Design review of a minibinder for a bacterial Mut7-C RNase domain

The site on this bacterial Mut7-C RNase domain-containing protein poses a mixed chemical problem. Aromatic and aliphatic side chains offer surface to bury, but they lie among lysines, arginines and loops with exposed backbone groups. A binder has to cover the nonpolar parts without stranding polar groups away from water.

Target sequence: MKFVVDGMLGKLGRWLRFMGYDTVYFNTNKKMLLIRKAKQDGRIILTKDRKLSSENPEITVFLSGENTREQLSEVKKKLLLSPDPKKFFTICSLCNVKLEEKKKEEVKGLVPEYVYKTQDEFSQCPRCKRIYWKGTHWENINRVLSEI

Starting binder, a helical design of 92 residues: MKEFTIEEAQEFLNAMRKENEDYEMISLDHVIALGLAVKEGSPKDLFNIIMNMRAFIGKKELEEFIKFFAEYFEVDEKILRKQLDLLEKVSQ

All structures and binding changes here come from computational assessment of predicted interfaces, not from measurement. Each mutant is compared with the baseline, the best design up to that point.

Mutant 1. D45H replaces an aspartate in the binder's fourth helix that lies against target Pro112 and hydrogen-bonds to the backbone of Glu113. With D45H, the binder's predicted hold on the target loosens, and the substitution is dropped. Histidine bonds to the backbone of target Val111 instead and touches Val111 and Pro112, while binder Lys44 and Asn48 lose packing against the same loop. The ring probably cannot reproduce the way aspartate seats this helix.

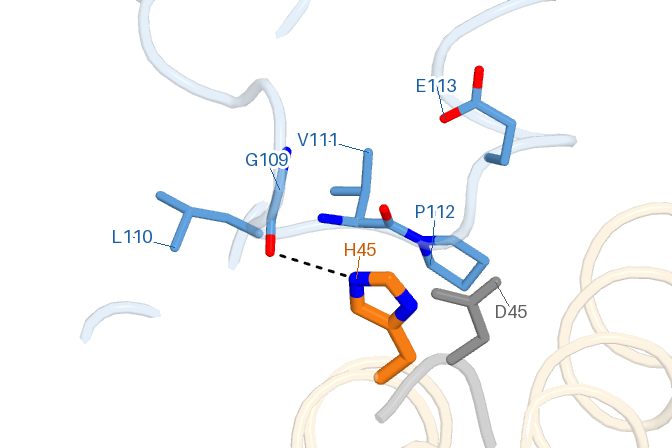
D45H beside target Gly109 to Glu113, with the old side chain in gray, the new one in orange and target residues in blue. These views use one predicted model apiece and draw its polar contacts as dashes; some don't hold up in repeat predictions, and the text doesn't count them.

Mutant 2. A33D puts a carboxylate in the binder's third helix, where alanine rests against target Pro112 and Tyr114. Upon A33D, the complex is predicted to form far less readily, and alanine stays. No reliable binding arrangement emerges, so there are no new contacts to read. A larger, charged group pressed between two rings would plausibly be both crowded and poorly hydrated.

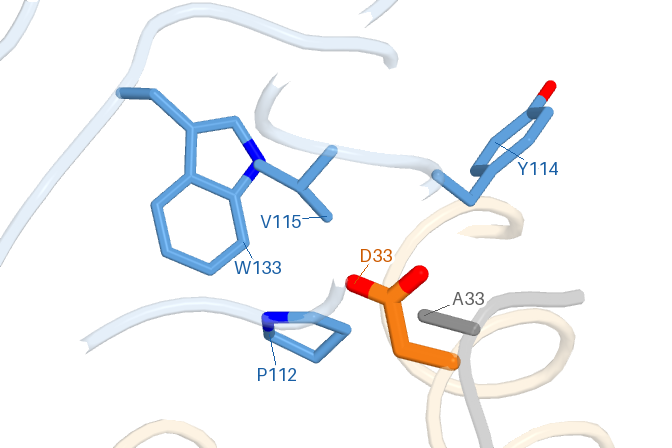
A33D with target Pro112, Tyr114, Val115 and Trp133.

Mutant 3. E24D shortens a glutamate in the binder's second helix that forms a salt bridge with target Arg143, touches Val144 and bonds through its backbone to Asn140. The computed consequence for complex formation is no real difference, so glutamate is retained. Aspartate keeps only the backbone bond. The salt bridge seems to contribute little, as is common for ion pairs that compete with water.

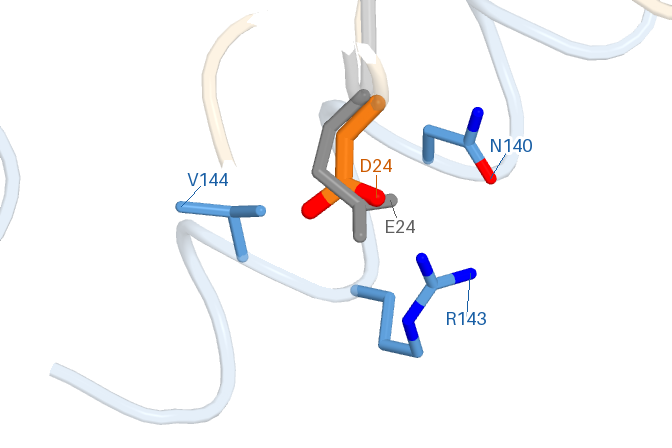
E24D with target Asn140, Arg143 and Val144.

Mutant 4. L87I rearranges the branching of a leucine in the binder's sixth helix that only grazes target Arg130. If L87I is built in, the target is expected to find the binder an essentially unchanged partner, and the baseline stands. Isoleucine is just as marginal a contact. Binder Ser91 gains a hydrogen bond to target Arg130, without evident benefit.

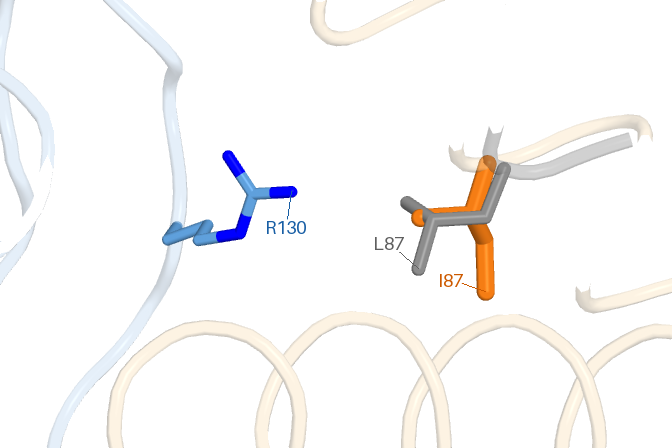
L87I near target Arg130.

Mutant 5. A33M offers a long, uncharged side chain in place of the binder alanine that meets target Pro112 and Tyr114. The predicted outcome is a loss of affinity, and the mutant is set aside. Methionine keeps those partners and reaches target Val115 and Trp133, but binder Lys44, Asp45 and Asn48 lose contacts with target Gly109, Glu113 and Val111, respectively. Together with A33D, this suggests that space is limited: extra bulk here may lever the neighboring helix away from the target loop.

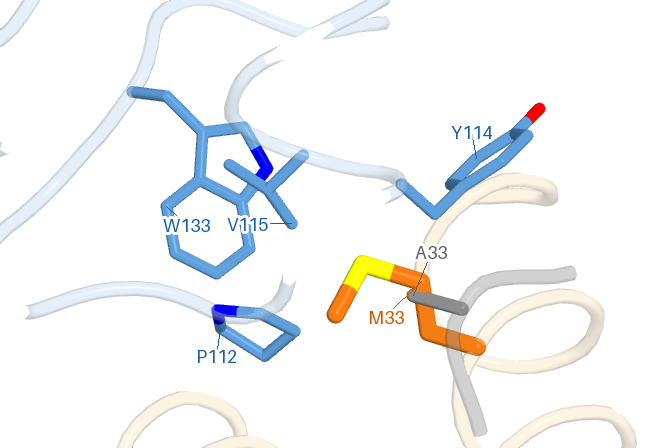
A33M among target Pro112, Tyr114, Val115 and Trp133.

Mutant 6. L87V trims the binder leucine that skims target Arg130. With L87V, the modelled grip on the target tightens, and this mutant becomes the baseline. Valine still makes only glancing contact, binder Ser91 bonds to target Arg130, and binder Met25 loses its contact with target Ile141. The Ser91 bond also appears with L87I, which brings no predicted gain, so the contacts do not explain this result.

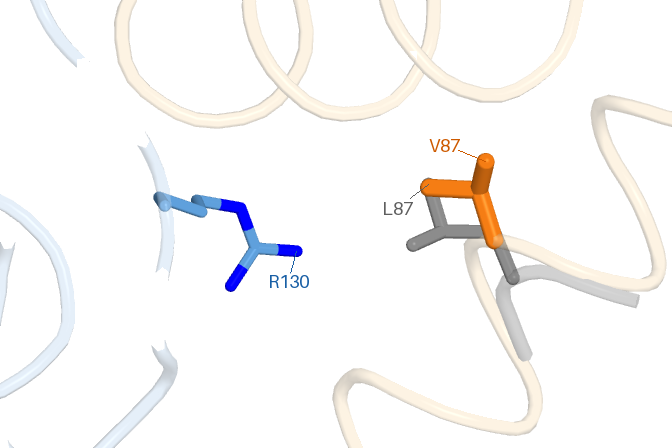
L87V near target Arg130.

Mutant 7. D29F installs an aromatic ring in the binder's third helix, replacing an aspartate that in this baseline leans on target Tyr114. Upon D29F, the complex is expected to form less readily, so aspartate remains. Phenylalanine touches target Tyr114 and Thr136, and a close approach of like charges, binder Arg54 and target Arg14, disappears. Both look favorable, leaving the loss unexplained by contacts. The position may simply suit a small polar group.

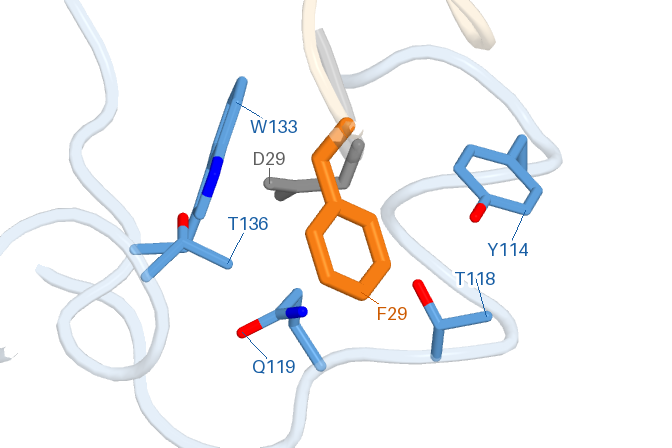
D29F with target Tyr114, Thr118, Gln119, Trp133 and Thr136.

Mutant 8. P43L replaces a proline in the binder's fourth helix that has no lasting contact with the target. For complex formation, the prediction is no appreciable difference, and proline is kept. Leucine finds no steady partner either, so its nonpolar surface probably adds nothing to the interface.

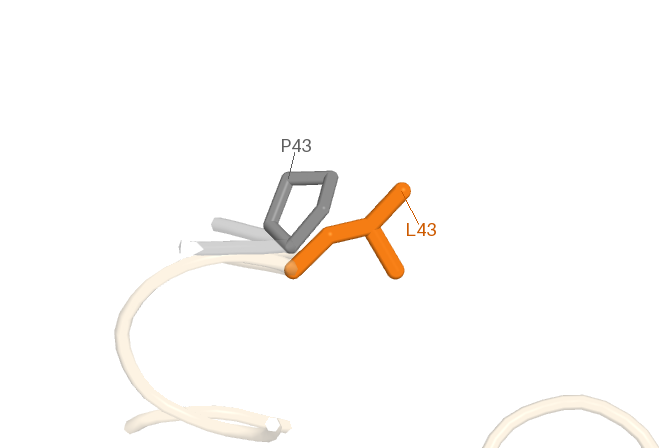
P43L, with no target residue close enough to draw.

Mutant 9. N48L exchanges an amide for a hydrocarbon of similar size in the binder's fourth helix, where asparagine lies along target Leu110, Val111 and Pro112. With this substitution built in, the target is predicted to find the binder a tighter partner, and N48L joins L87V in the baseline. Leucine touches the same residues. The likely advantage is chemical match: asparagine gives up water against a nonpolar stretch without an evident hydrogen bond in return, whereas leucine benefits from burial.

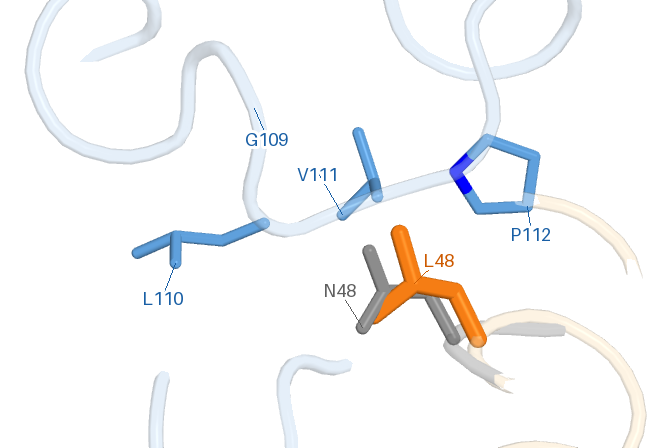
N48L against target Gly109, Leu110, Val111 and Pro112.

Mutant 10. E21Q removes the charge from a glutamate in the binder's second helix, which in this baseline only brushes target Asn67, Thr68 and Arg69. Predicted affinity shows no meaningful change, and the substitution is not adopted. Glutamine stays in light contact with target Asn67 and Arg69, while binder Met25 picks up target Phe89. The glutamate pairs with Arg69 in the starting model, but that salt bridge appears intermittent and dispensable.

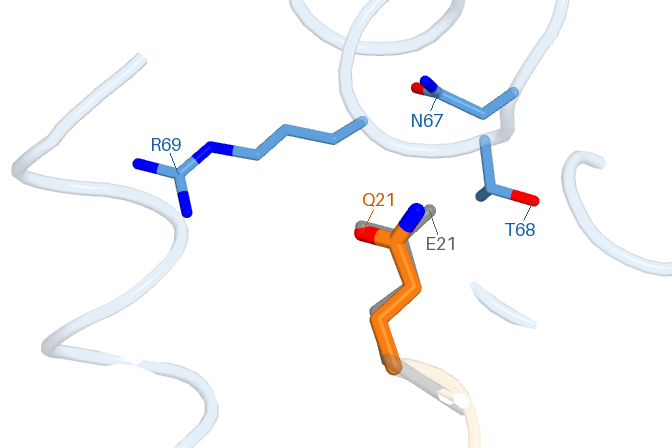
E21Q near target Asn67, Thr68 and Arg69.

Mutant 11. L36Y places a phenol ring in the binder's third helix, where leucine sits against target Tyr114. With L36Y, the computed hold on the target is about the same, so leucine stays. Tyrosine meets the same partner, and elsewhere binder Glu21 and Met25 gain contact with target Arg69 and Phe89, respectively. There seems to be room for a ring but no reward for pairing aromatics.

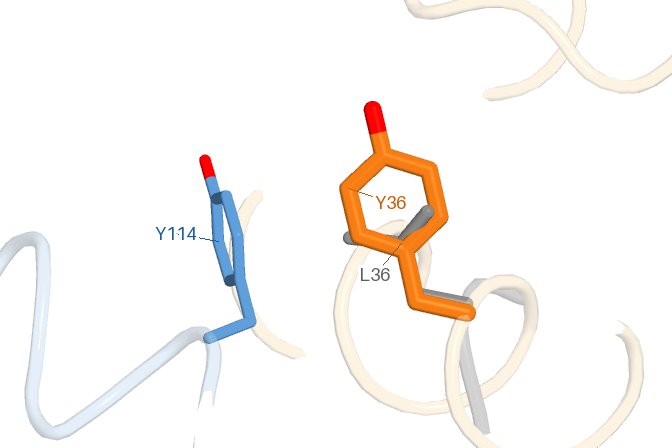
L36Y beside target Tyr114.

Mutant 12. I32V takes a carbon from the binder isoleucine one helical turn away, which also contacts target Tyr114. Upon I32V, the complex is predicted to form about as readily, leaving the baseline as it is. Valine still reaches the tyrosine, and binder Met25 again adds target Phe89. The smaller branched side chain apparently covers enough of the ring.

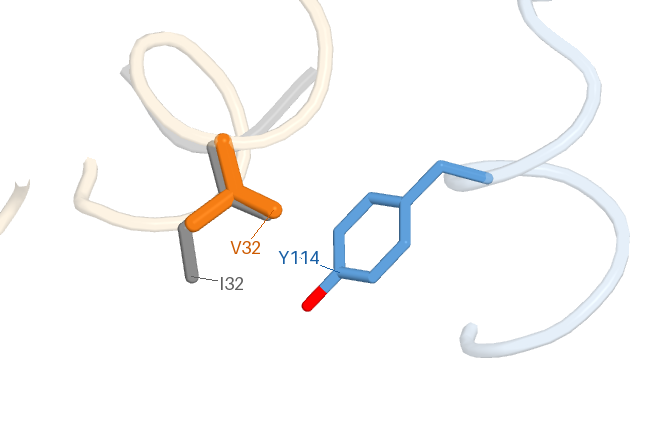
I32V beside target Tyr114.

Mutant 13. M51F replaces a methionine in the binder's fourth helix that lies against target Arg130 and hydrogen-bonds to it through the binder backbone. The modelled consequence for complex formation is a gain, and M51F is carried forward with L87V+N48L. Phenylalanine preserves both interactions, while binder His30, Ala33 and Arg54 gain packing with target Trp133, Pro112 and Arg130, respectively. A flat, rigid ring may support the arginine better than a flexible chain, possibly through a cation–π interaction, and so help settle the surrounding interface.

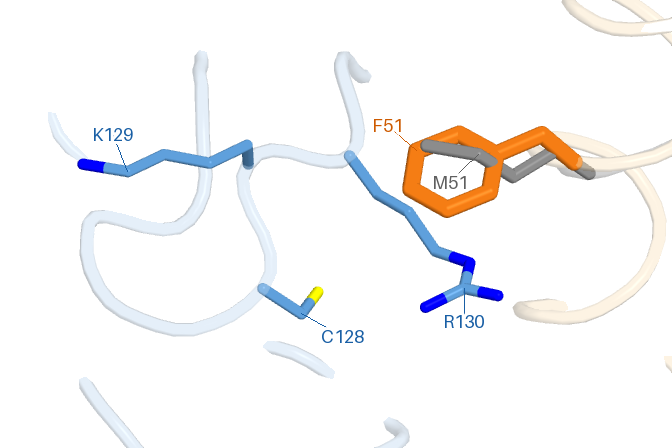
M51F with target Cys128, Lys129 and Arg130.

Mutant 14. H30Q swaps a ring for an amide in the binder's third helix, where histidine touches target Trp133. If H30Q is introduced, the target is expected to find the binder much the same partner, and histidine is retained. Glutamine turns to target His137, touching it and forming a hydrogen bond. Binder Asp29 trades its bond to target Gln119 for one to the Thr136 backbone, and binder Ala55 gains target Leu94 as binder Arg54 leaves Arg130. These exchanges probably cancel out.

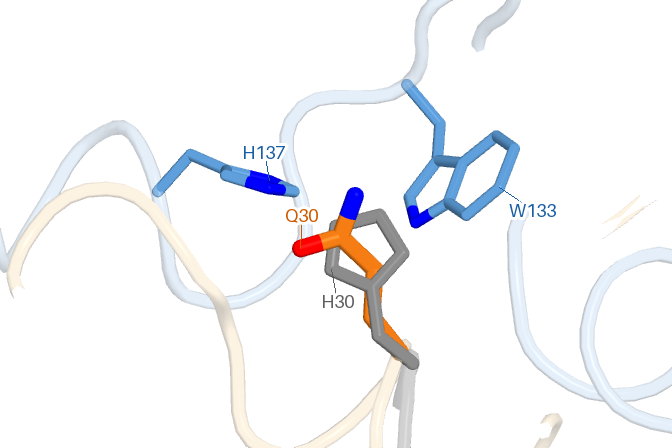
H30Q with target Trp133 and His137.

Mutant 15. K18A removes a charged side chain from the binder's first helix, where lysine makes no persistent target contact. The predicted result is essentially no change in affinity, and the baseline keeps lysine. Alanine is equally out of contact, consistent with a position outside the interface.

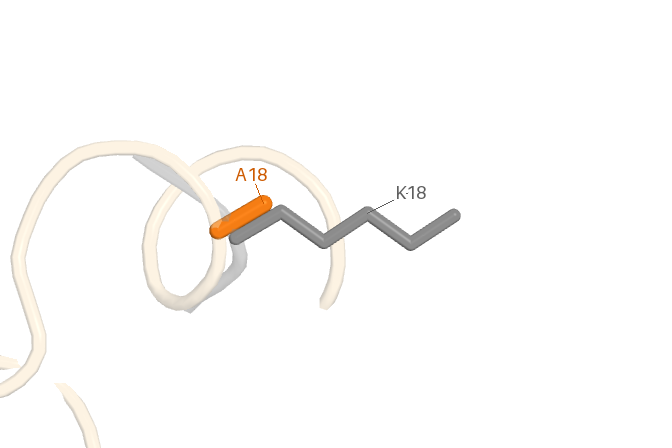
K18A, with no target residue near enough to show.

Mutant 16. D45S puts a small hydroxyl side chain in place of the binder aspartate that touches target Pro112 and bonds to the Glu113 backbone. With D45S, the predicted hold on the target slackens, so aspartate is kept. Serine scarcely reaches Pro112 and misses the bond, and binder Lys44 loses both its packing and its hydrogen bond at target Gly109. Since histidine and serine are both polar, polarity alone appears insufficient here.

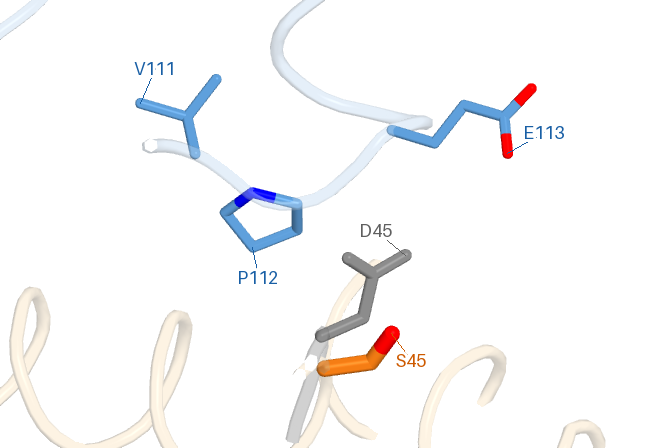
D45S beside target Val111, Pro112 and Glu113.

Mutant 17. D45I brings a branched hydrocarbon to the same binder position, where aspartate engages target Pro112 and the Glu113 backbone. Upon D45I, the complex is computed to form less readily, and the substitution is discarded. Isoleucine covers Pro112 but cannot hydrogen-bond through its side chain. Binder Lys44 again lets go of target Gly109, and binder Leu48 loses Pro112. Histidine, serine and isoleucine all forfeit the Glu113 bond, suggesting that a carboxylate accepting from that backbone amide anchors this end of the helix.

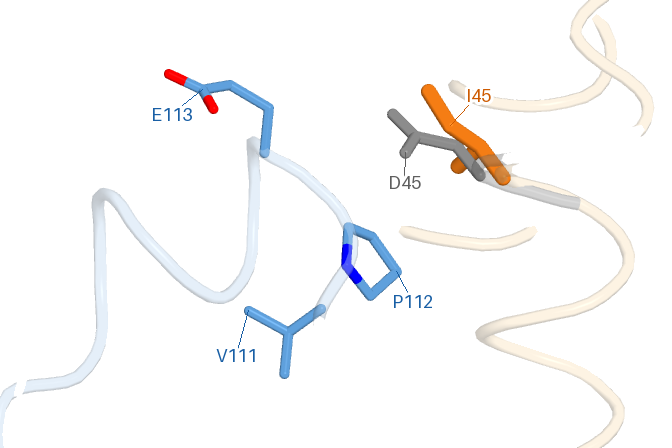
D45I beside target Val111, Pro112 and Glu113.

The best design overall is N48L+M51F+L87V. It is predicted to bind far better than the starting binder, and its interface is modelled with confidence.

Final sequence: MKEFTIEEAQEFLNAMRKENEDYEMISLDHVIALGLAVKEGSPKDLFLIIFNMRAFIGKKELEEFIKFFAEYFEVDEKILRKQLDLVEKVSQ

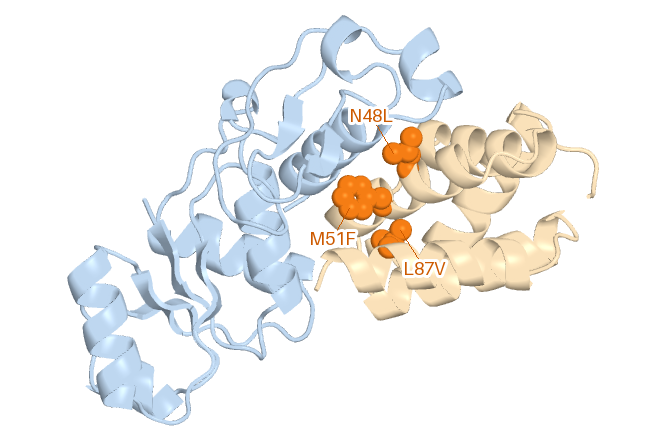
The final complex, with the target in pale blue, the binder in pale orange and the side chains changed from the start as orange spheres.

The predictions favor a binder whose fourth helix fits closely along the target loop from Gly109 to Glu113 and continues past Arg130. That calls for aspartate at binder position 45 to bond to the loop backbone, leucine at 48 to cover its nonpolar stretch, and phenylalanine at 51 against the arginine. In the third helix, they favor alanine at 33 and aspartate over phenylalanine at 29, while positions 32 and 36 tolerate some variation in the side chains covering target Tyr114. Valine is preferred at binder position 87, for reasons that remain unclear.

Other modelled contacts are untested by substitution. Binder Met25 and Phe56 cover a largely aromatic patch that includes target Phe18 and Phe89, and binder Ile49 and Asn52 meet target Trp133. Binder Asn52 and Ala55 also bond to target Ile131 and Ser93, respectively. These are reasonable features to preserve.

The predictions show little response to the substitutions at binder positions 18, 21, 24, 30 and 43, including those that weaken salt bridges. They argue against charge or bulk at 33, a bulky ring at 29 and replacing the aspartate at 45. On this target they favor matching each side chain to the local space and chemistry over simply adding contacts.